Side-chain replacements in a nanobody against CutA

The target was the divalent-cation tolerance protein CutA, from Pseudomonadota.

Target sequence: MAVIAVLTNLPDSETAFNLAREVVHLRLAACANVLAPATSFYRWEGREEQATEVPVLIKSTPECYVRLESAIRKLHPYSLPEIIAWPLEGSPAYLRWVEQECQPEGAAVPKP

Starting nanobody, numbered sequentially along the chain: EVQLVESGGGLVQAGGSLRLSCVASGITDSIEYAAWYRQPPGNERDWVATIISKYLFEADSVKGRFTVSRDNAKNTLYLQMNSLEPEDTATYYCWDTEREIWGQGTLVTVSS

Here is the predicted structure of the unmutated complex.
């Protein structure tokens, strides 16, 4: 039994809410938390830049990950969206709930 | 142009072992986000394993028997398959999650 967190940053709340709602609706995630806005600092094409972004923290499974990432890429307005993931530890009851709510067949893997 | 080529499939007796390879060519980065899937004859594609950078996850149905590994110097993913059963008969595919491409597949047949 394994659960993962996936974090992505959206440019505004409307985009973040839409993404969070959709990945839960598709059952590619059990939960998606839209967090408080963050200030992101980064380098891009040789320049230091700053932006306000809205983080979305997603609880999902390794089985769903391919479909989840594909869904995020489709819903994300950036050409290079931040999509990072790591394994979670936590209460067994919560982790079982996450696993039960995620249904990878709810979204297709792209066919060859 | 990026291409994935699976190899190492074949006919094996139940209880045997095989090691599948997925070789990536045409990439400038390591293959770090990937998955293994399998498609049994006449059935839909099933999830076998997910690779999220250093984190490796195998499906419960193959956990303890299959092990995923990677050789970054060769841009190669491996699926070590031990204690094979007739139910493991399938075409095995690798998927590059970041670039969203499939390999062509390699057939594994496990006889009783």
């Amino acid at each position: 039994m394994a659960v993962i967190a996936v974090l992505t940053n959206l440019p505004d709340s409307e985009t973040a809410f839409n993404l969070a709602r959709e990945v839960v609706h598709l059952r590619l995630a059990a939960c998606a938390n839209v967090l408080a806005p963050a200030t992101s600092f980064y380098r891009w094409e040789g320049r230091e830049e700053q932006a306000t972004e809205v983080p979305v923290l997603i609880k999902s499974t390794p089985e769903c990950y391919v479909r989840l990432e594909s869904a995020i890429r489709k819903l994300h307005p950036y050409s290079l969206p931040e999509i990072i993931a790591w394994p979670l530890e936590g209460s067994p009851a919560y982790l079982r709930w996450v696993e039960q709510e995620c249904q990878p067949e709810g979204a297709a893997v792209p066919k060859p | 142009e990026v291409q994935l080529v699976e190899s190492g499939g074949g006919l094996v007796q139940a209880g045997g072992s095989l090691r599948l390879s997925c070789v990536a060519s045409g990439i400038t980065d390591s293959i770090e986000y990937a998955a293994w899937y399998r498609q049994p004859p006449g059935n839909e594609r099933d999830w076998v394993a997910t690779i999220i950078s250093k984190y490796l996850f195998e499906a419960d149905s193959v956990k303890g028997r299959f092990t995923v590994s990677r050789d970054n110097a060769k841009n190669t993913l491996y699926l070590q398959m031990n204690s094979l059963e007739p139910e493991d008969t399938a075409t095995y595919y690798c998927w590059d999650t970041e670039r969203e491409i499939w390999g062509q597949g390699t057939l594994v047949t496990v006889s009783s």

All the structures and binding effects described here were predicted, and none was measured.

1. The Thr50Ser + Tyr55Gly + Phe57Trp mutant was predicted to engage CutA far less strongly than the starting design, our initial reference. In the binder's CDR2, Thr50 had hydrogen-bonded to the backbone of the target's Pro62, Tyr55 had rested on its Trp86 and Pro87, and Phe57 had covered its Ala2, Ile4, Pro62 and Pro87. The mutant could not be placed reliably, perhaps because one ring was removed and another enlarged.

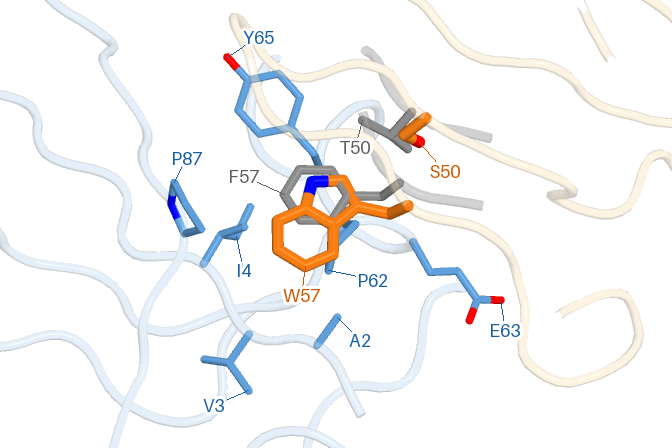
Phe57Trp and Thr50Ser near the target's Ile4, Pro62 and Pro87, with old side chains gray, new ones orange and target residues blue. Only one of the repeated predictions is pictured each time, with dashes for its possible hydrogen bonds; the text follows the consensus of the predictions, so the two can differ.

2. Ile52Tyr + Tyr55His + Phe57Trp greatly weakened predicted binding, again leaving the pose uncertain. Ile52, also in CDR2, had fitted against the target's Tyr65 and Ala85. Larger side chains at both 52 and 57 may have crowded this nonpolar surface.

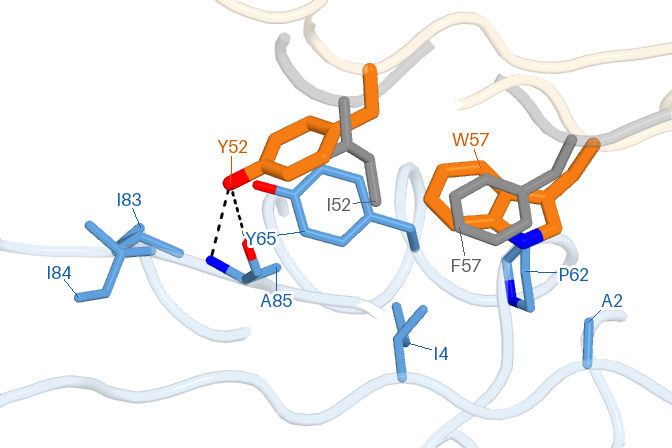
Phe57Trp and Ile52Tyr near the target's Ile4, Pro62, Tyr65 and Ala85.

3. The Ala35Leu + Ile52Pro mutant was expected to bind far less tightly than the reference. No dependable complex emerged. Ala35 in CDR1 had only grazed the target's Val66, but leucine may have needed more room, while proline could have distorted CDR2.

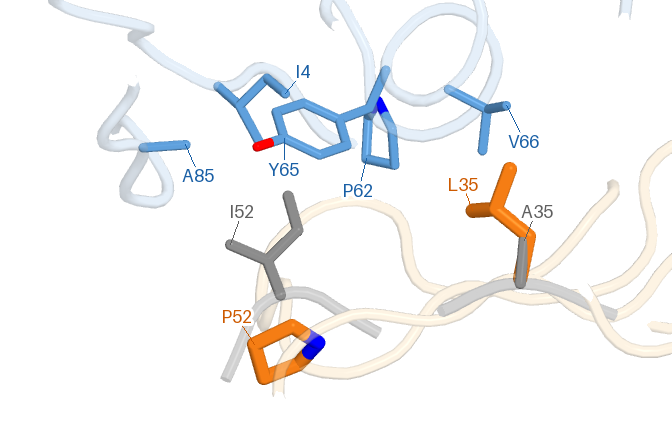
Ile52Pro and Ala35Leu, laid onto the reference pose, near the target's Tyr65, Val66 and Ala85.

4. Tyr55Trp + Thr97Ile + Glu98Asp was roughly neutral for predicted binding. Trp55 kept the target's Pro87 but lost Trp86. In CDR3, Ile97 traded threonine's contact with the target's Glu69 for Tyr65 and Val66, and Asp98 formed a salt bridge and a backbone hydrogen bond with Arg73, which glutamate had merely brushed. Gains and losses may have cancelled, and the reference stayed.

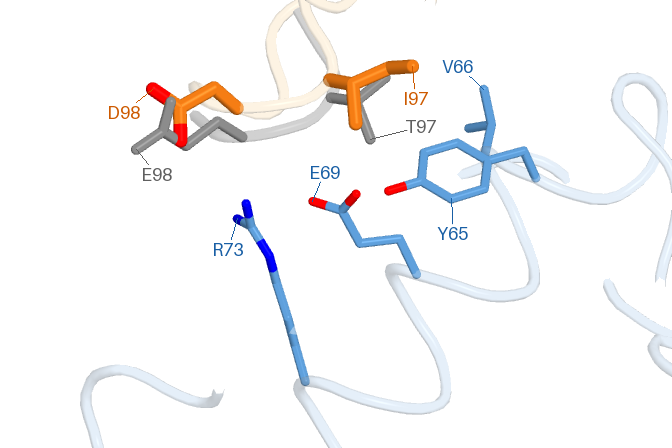
Thr97Ile and Glu98Asp near the target's Tyr65, Val66, Glu69 and Arg73.

5. With Tyr33Arg + Tyr55Phe, the modelled interaction was greatly reinforced. Arg33 in CDR1 kept tyrosine's contact with the target's Tyr65 and added a salt bridge to Glu69, despite the positive Arg73 nearby. Phe55 retained the target's Trp86 and Pro87 without a hydroxyl. The salt bridge was the likelier explanation, though neither replacement was tested alone. This mutant became the reference.

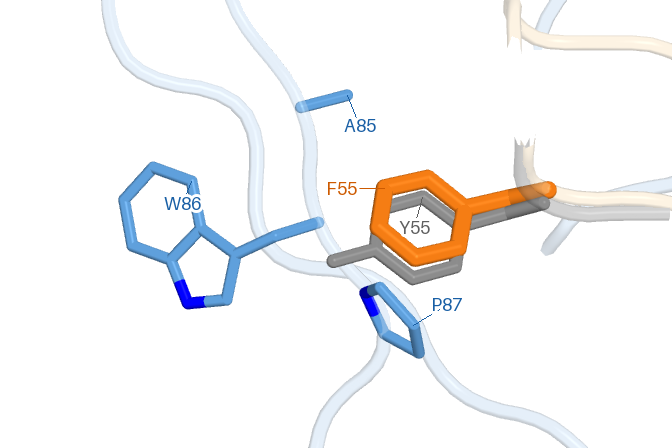
Tyr55Phe beside the target's Ala85, Trp86 and Pro87.

6. The Arg33His + Phe55Trp + Glu98Asp mutant engaged CutA far less strongly than the new reference in the prediction. His33 hydrogen-bonded to the target's Tyr65 and Glu69 but gave up the salt bridge, and Trp55 lost Trp86. Asp98 paired with the target's Arg73, yet also brought negative charge close to Glu69.

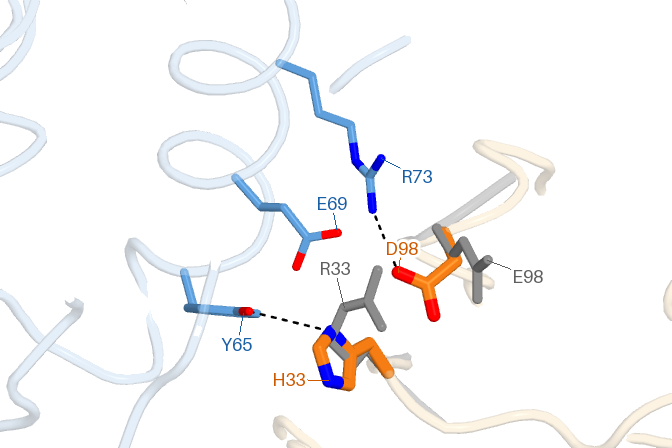
Arg33His and Glu98Asp near the target's Tyr65, Glu69 and Arg73.

7. Ile52Arg + Phe55Pro + Thr97Gln sharply weakened computed binding. The mutant had no trustworthy pose. Plausibly, a charge was unwelcome beside the target's Tyr65 and Ala85, and proline could not cover Trp86 and Pro87 as the aromatic ring had.

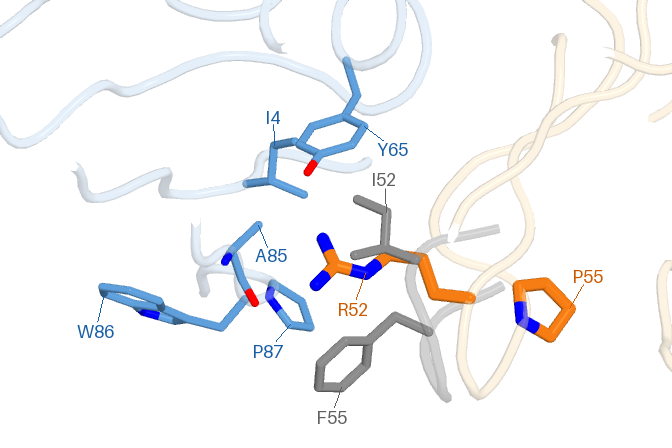
Ile52Arg and Phe55Pro, laid onto the reference pose, near the target's Tyr65, Ala85, Trp86 and Pro87.

8. The Glu32Tyr + Arg33His mutant was expected to hold CutA much less tightly than the reference. Neither side chain at binder position 32 made a lasting contact. His33 again offered hydrogen bonds to the target's Tyr65 and Glu69, apparently a poor substitute for arginine's charge pairing.

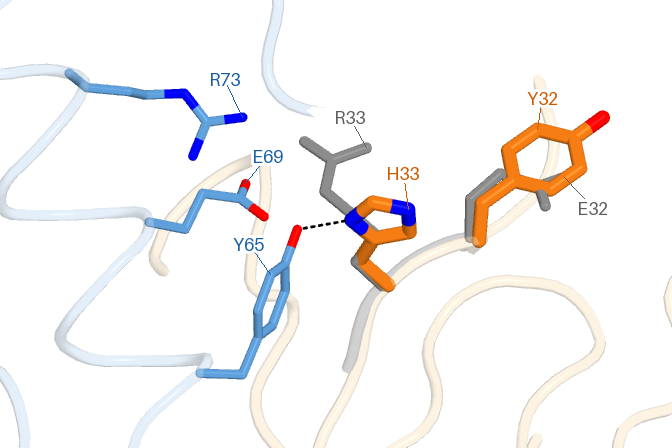
Arg33His and Glu32Tyr with the target's Tyr65, Glu69 and Arg73.

9. Arg33Gln + Phe55Trp was unfavorable for predicted binding. Neutral Gln33 lay against the target's Tyr65 and hydrogen-bonded to it, but lost Glu69. Trp55 once more held only the target's Pro87. A new contact between framework Trp102 and the target's Lys111 seemingly did not compensate.

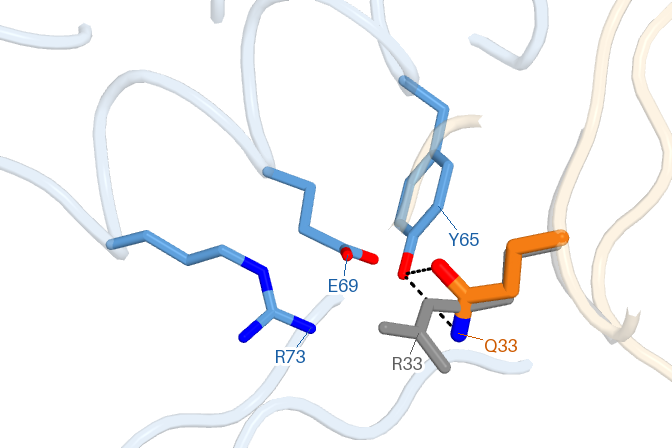
Arg33Gln near the target's Tyr65, Glu69 and Arg73.

10. With Glu32Asn + Arg33His, the computed interaction was undermined. His33 made the same exchange of salt bridge for hydrogen bonds, and Asn32 had no steady partner on the target. The loss was smaller than with Tyr32 in mutant 8, a difference the contacts did not explain.

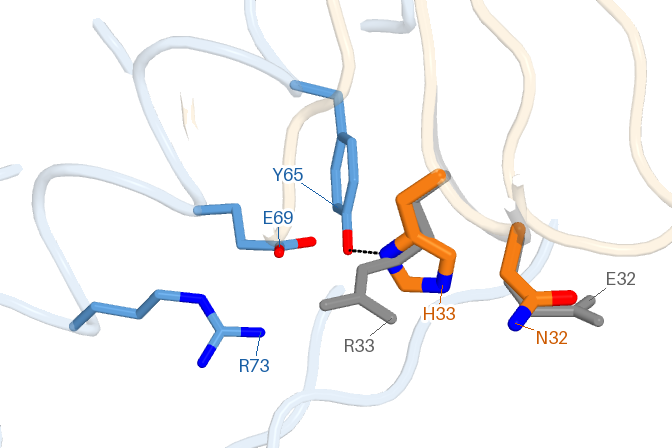
Arg33His and Glu32Asn with the target's Tyr65, Glu69 and Arg73.

11. The Phe55Trp + Trp95Leu + Glu98Trp mutant was predicted to engage CutA much less strongly than the reference. Leu95 in CDR3 still met the target's Val66, and Trp98 reached Leu80 and hydrogen-bonded through its backbone to Arg73. However, Trp55 lost the target's Trp86, and Thr97 moved from Glu69 to Val66. With Arg33 also gaining hydrogen bonds, the contacts hardly accounted for so large a drop.

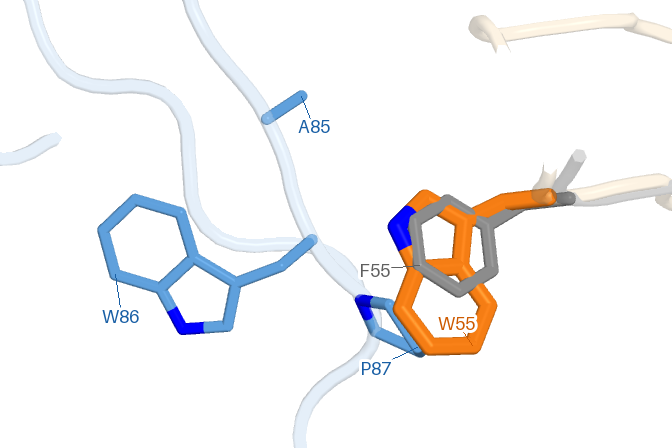
Phe55Trp beside the target's Ala85, Trp86 and Pro87.

12. Thr97Val + Glu98Leu + Ile101Tyr improved predicted binding. Val97, shaped like threonine but nonpolar, kept the target's Glu69 and added Val66. Leu98 and Tyr101 made no steady contacts, although removing Glu98 may have eased repulsion from the target's Glu69. The pose shifted: Ala35 settled against the target's Val66 and framework Tyr37 hydrogen-bonded to the backbone of Glu63, while Ile52 left Ala85 and Trp95 left Val66. No single replacement could be credited, and all three entered the new reference.

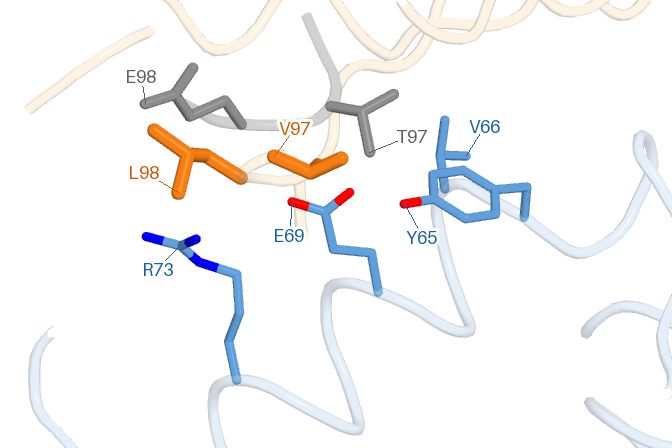
Thr97Val and Glu98Leu near the target's Tyr65, Val66, Glu69 and Arg73.

13. The Ile52Phe + Asp96Ala mutant was expected to bind far less tightly than this reference. Phe52 touched more than isoleucine had, adding the target's Ile4 and Ala85 to Tyr65, while Ala96 lost only a marginal contact with Val66. The contacts did not explain the outcome; the ring may have fitted with strain, or Asp96 may have supported CDR3.

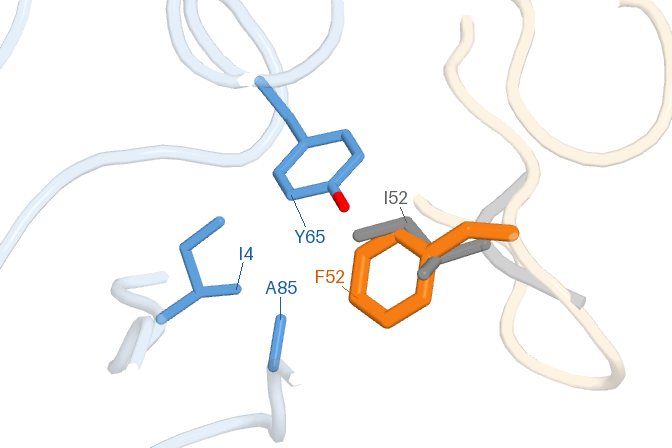
Ile52Phe near the target's Ile4, Tyr65 and Ala85.

14. Arg33Ile + Phe55Asn was unfavorable for modelled binding. Ile33 stayed against the target's Tyr65 but could not pair with Glu69. Small, polar Asn55 lost phenylalanine's contact with the target's Pro87, and neighboring Phe57 lost that proline too, so both the charged and nonpolar parts of the interface probably suffered.

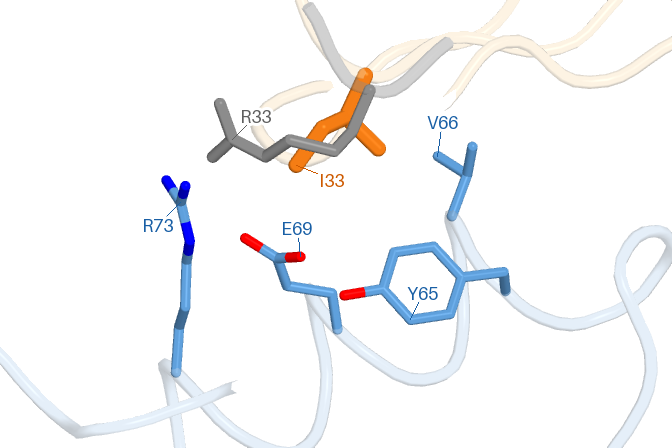
Arg33Ile near the target's Tyr65, Val66, Glu69 and Arg73.

15. With Arg33Pro + Thr50Val + Asp96Lys, the predicted interaction was severely undermined. Pro33 touched the target's Tyr65 and Glu69 without a salt bridge, and Val50 lacked the hydroxyl that had bonded to the Pro62 backbone. Lys96, like aspartate, only skimmed the target's Val66. New CDR3 contacts with the target's Ser70 and Arg73 apparently could not offset these losses.

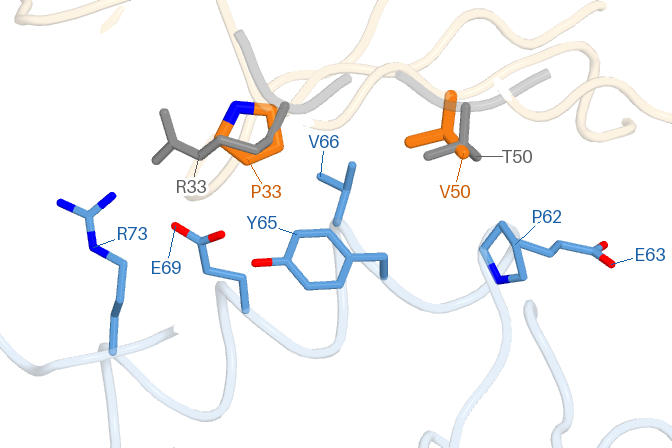
Arg33Pro and Thr50Val near the target's Pro62, Tyr65 and Glu69.

16. The Ala35Ile + Phe57Leu + Val97Lys mutant was modelled as engaging CutA far less strongly than the reference. Its placement was unreliable. Ala35 and Val97 had both lain against the target's Val66, which may not have accommodated extra bulk or charge, and leucine may have covered Phe57's patch poorly.

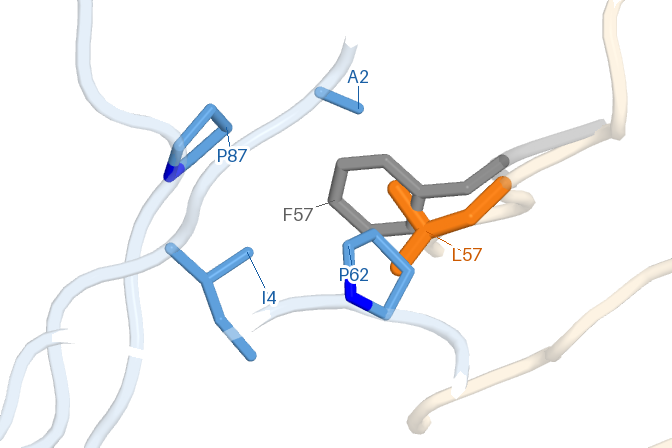
Phe57Leu, laid onto the reference pose, near the target's Ala2, Ile4, Pro62 and Pro87.

17. Thr50Val + Phe57Asp greatly weakened predicted binding. Val50 again lost the hydrogen bond to the target's Pro62 backbone. Asp57 kept Pro62 but lost Ala2, Ile4 and Pro87, consistent with a short, charged side chain being ill suited to a nonpolar patch. The binder's Tyr37 also lost its hydrogen bond, and Phe55 slipped from the target's Pro87 to Pro62.

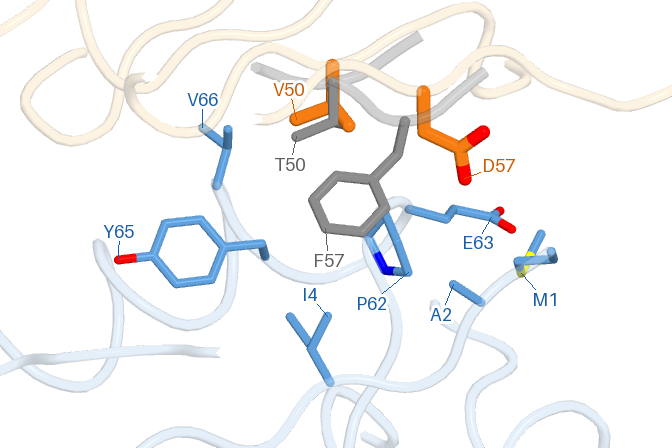
Phe57Asp and Thr50Val near the target's Ala2, Ile4 and Pro62.

The best design overall was mutant 12, carrying Tyr33Arg + Tyr55Phe + Thr97Val + Glu98Leu + Ile101Tyr. It had a confidently modelled interface and was predicted to bind far more strongly than the starting nanobody.

Final sequence: EVQLVESGGGLVQAGGSLRLSCVASGITDSIERAAWYRQPPGNERDWVATIISKFLFEADSVKGRFTVSRDNAKNTLYLQMNSLEPEDTATYYCWDVLREYWGQGTLVTVSS

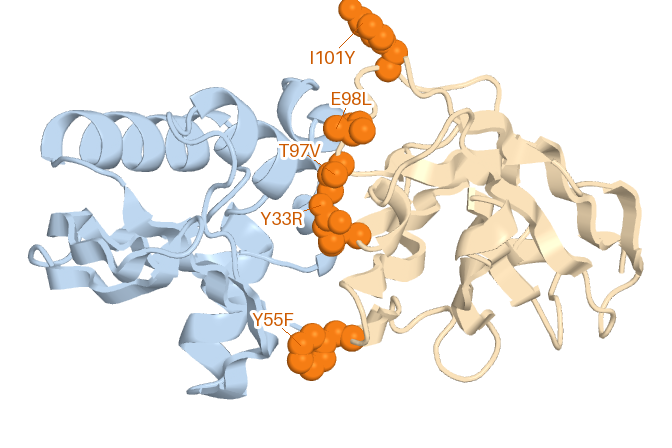
The whole final complex, with CutA pale blue, the binder pale orange and side chains that differ from the start as orange spheres.

So what did CutA want from a binder? With the caution that replacements always came in groups, the predictions favored arginine at binder position 33, lying along the target's Tyr65 and pairing with Glu69. Every mutant that gave it up fared worse.

They also favored nonpolar side chains of the right size: Phe57 over the target's Ala2, Ile4, Pro62 and Pro87, Phe55 on Pro87, Ile52 against Tyr65, and compact Ala35 and Val97 beside Val66. Around the target's Pro62 and Glu63, the preferred design kept Trp47 for packing, and the hydroxyl-bearing Thr50 and Tyr37 for hydrogen bonds to the target's backbone.

The predictions argued against extra bulk at binder positions 35 and 52, losing the hydroxyl at 50, losing the ring at 55, and any of the substitutes tried for Phe57. Mutants with Trp55, or with an Asp98 salt bridge to the target's Arg73, never came out ahead, so a larger ring or an added contact was not in itself a route to tighter predicted binding.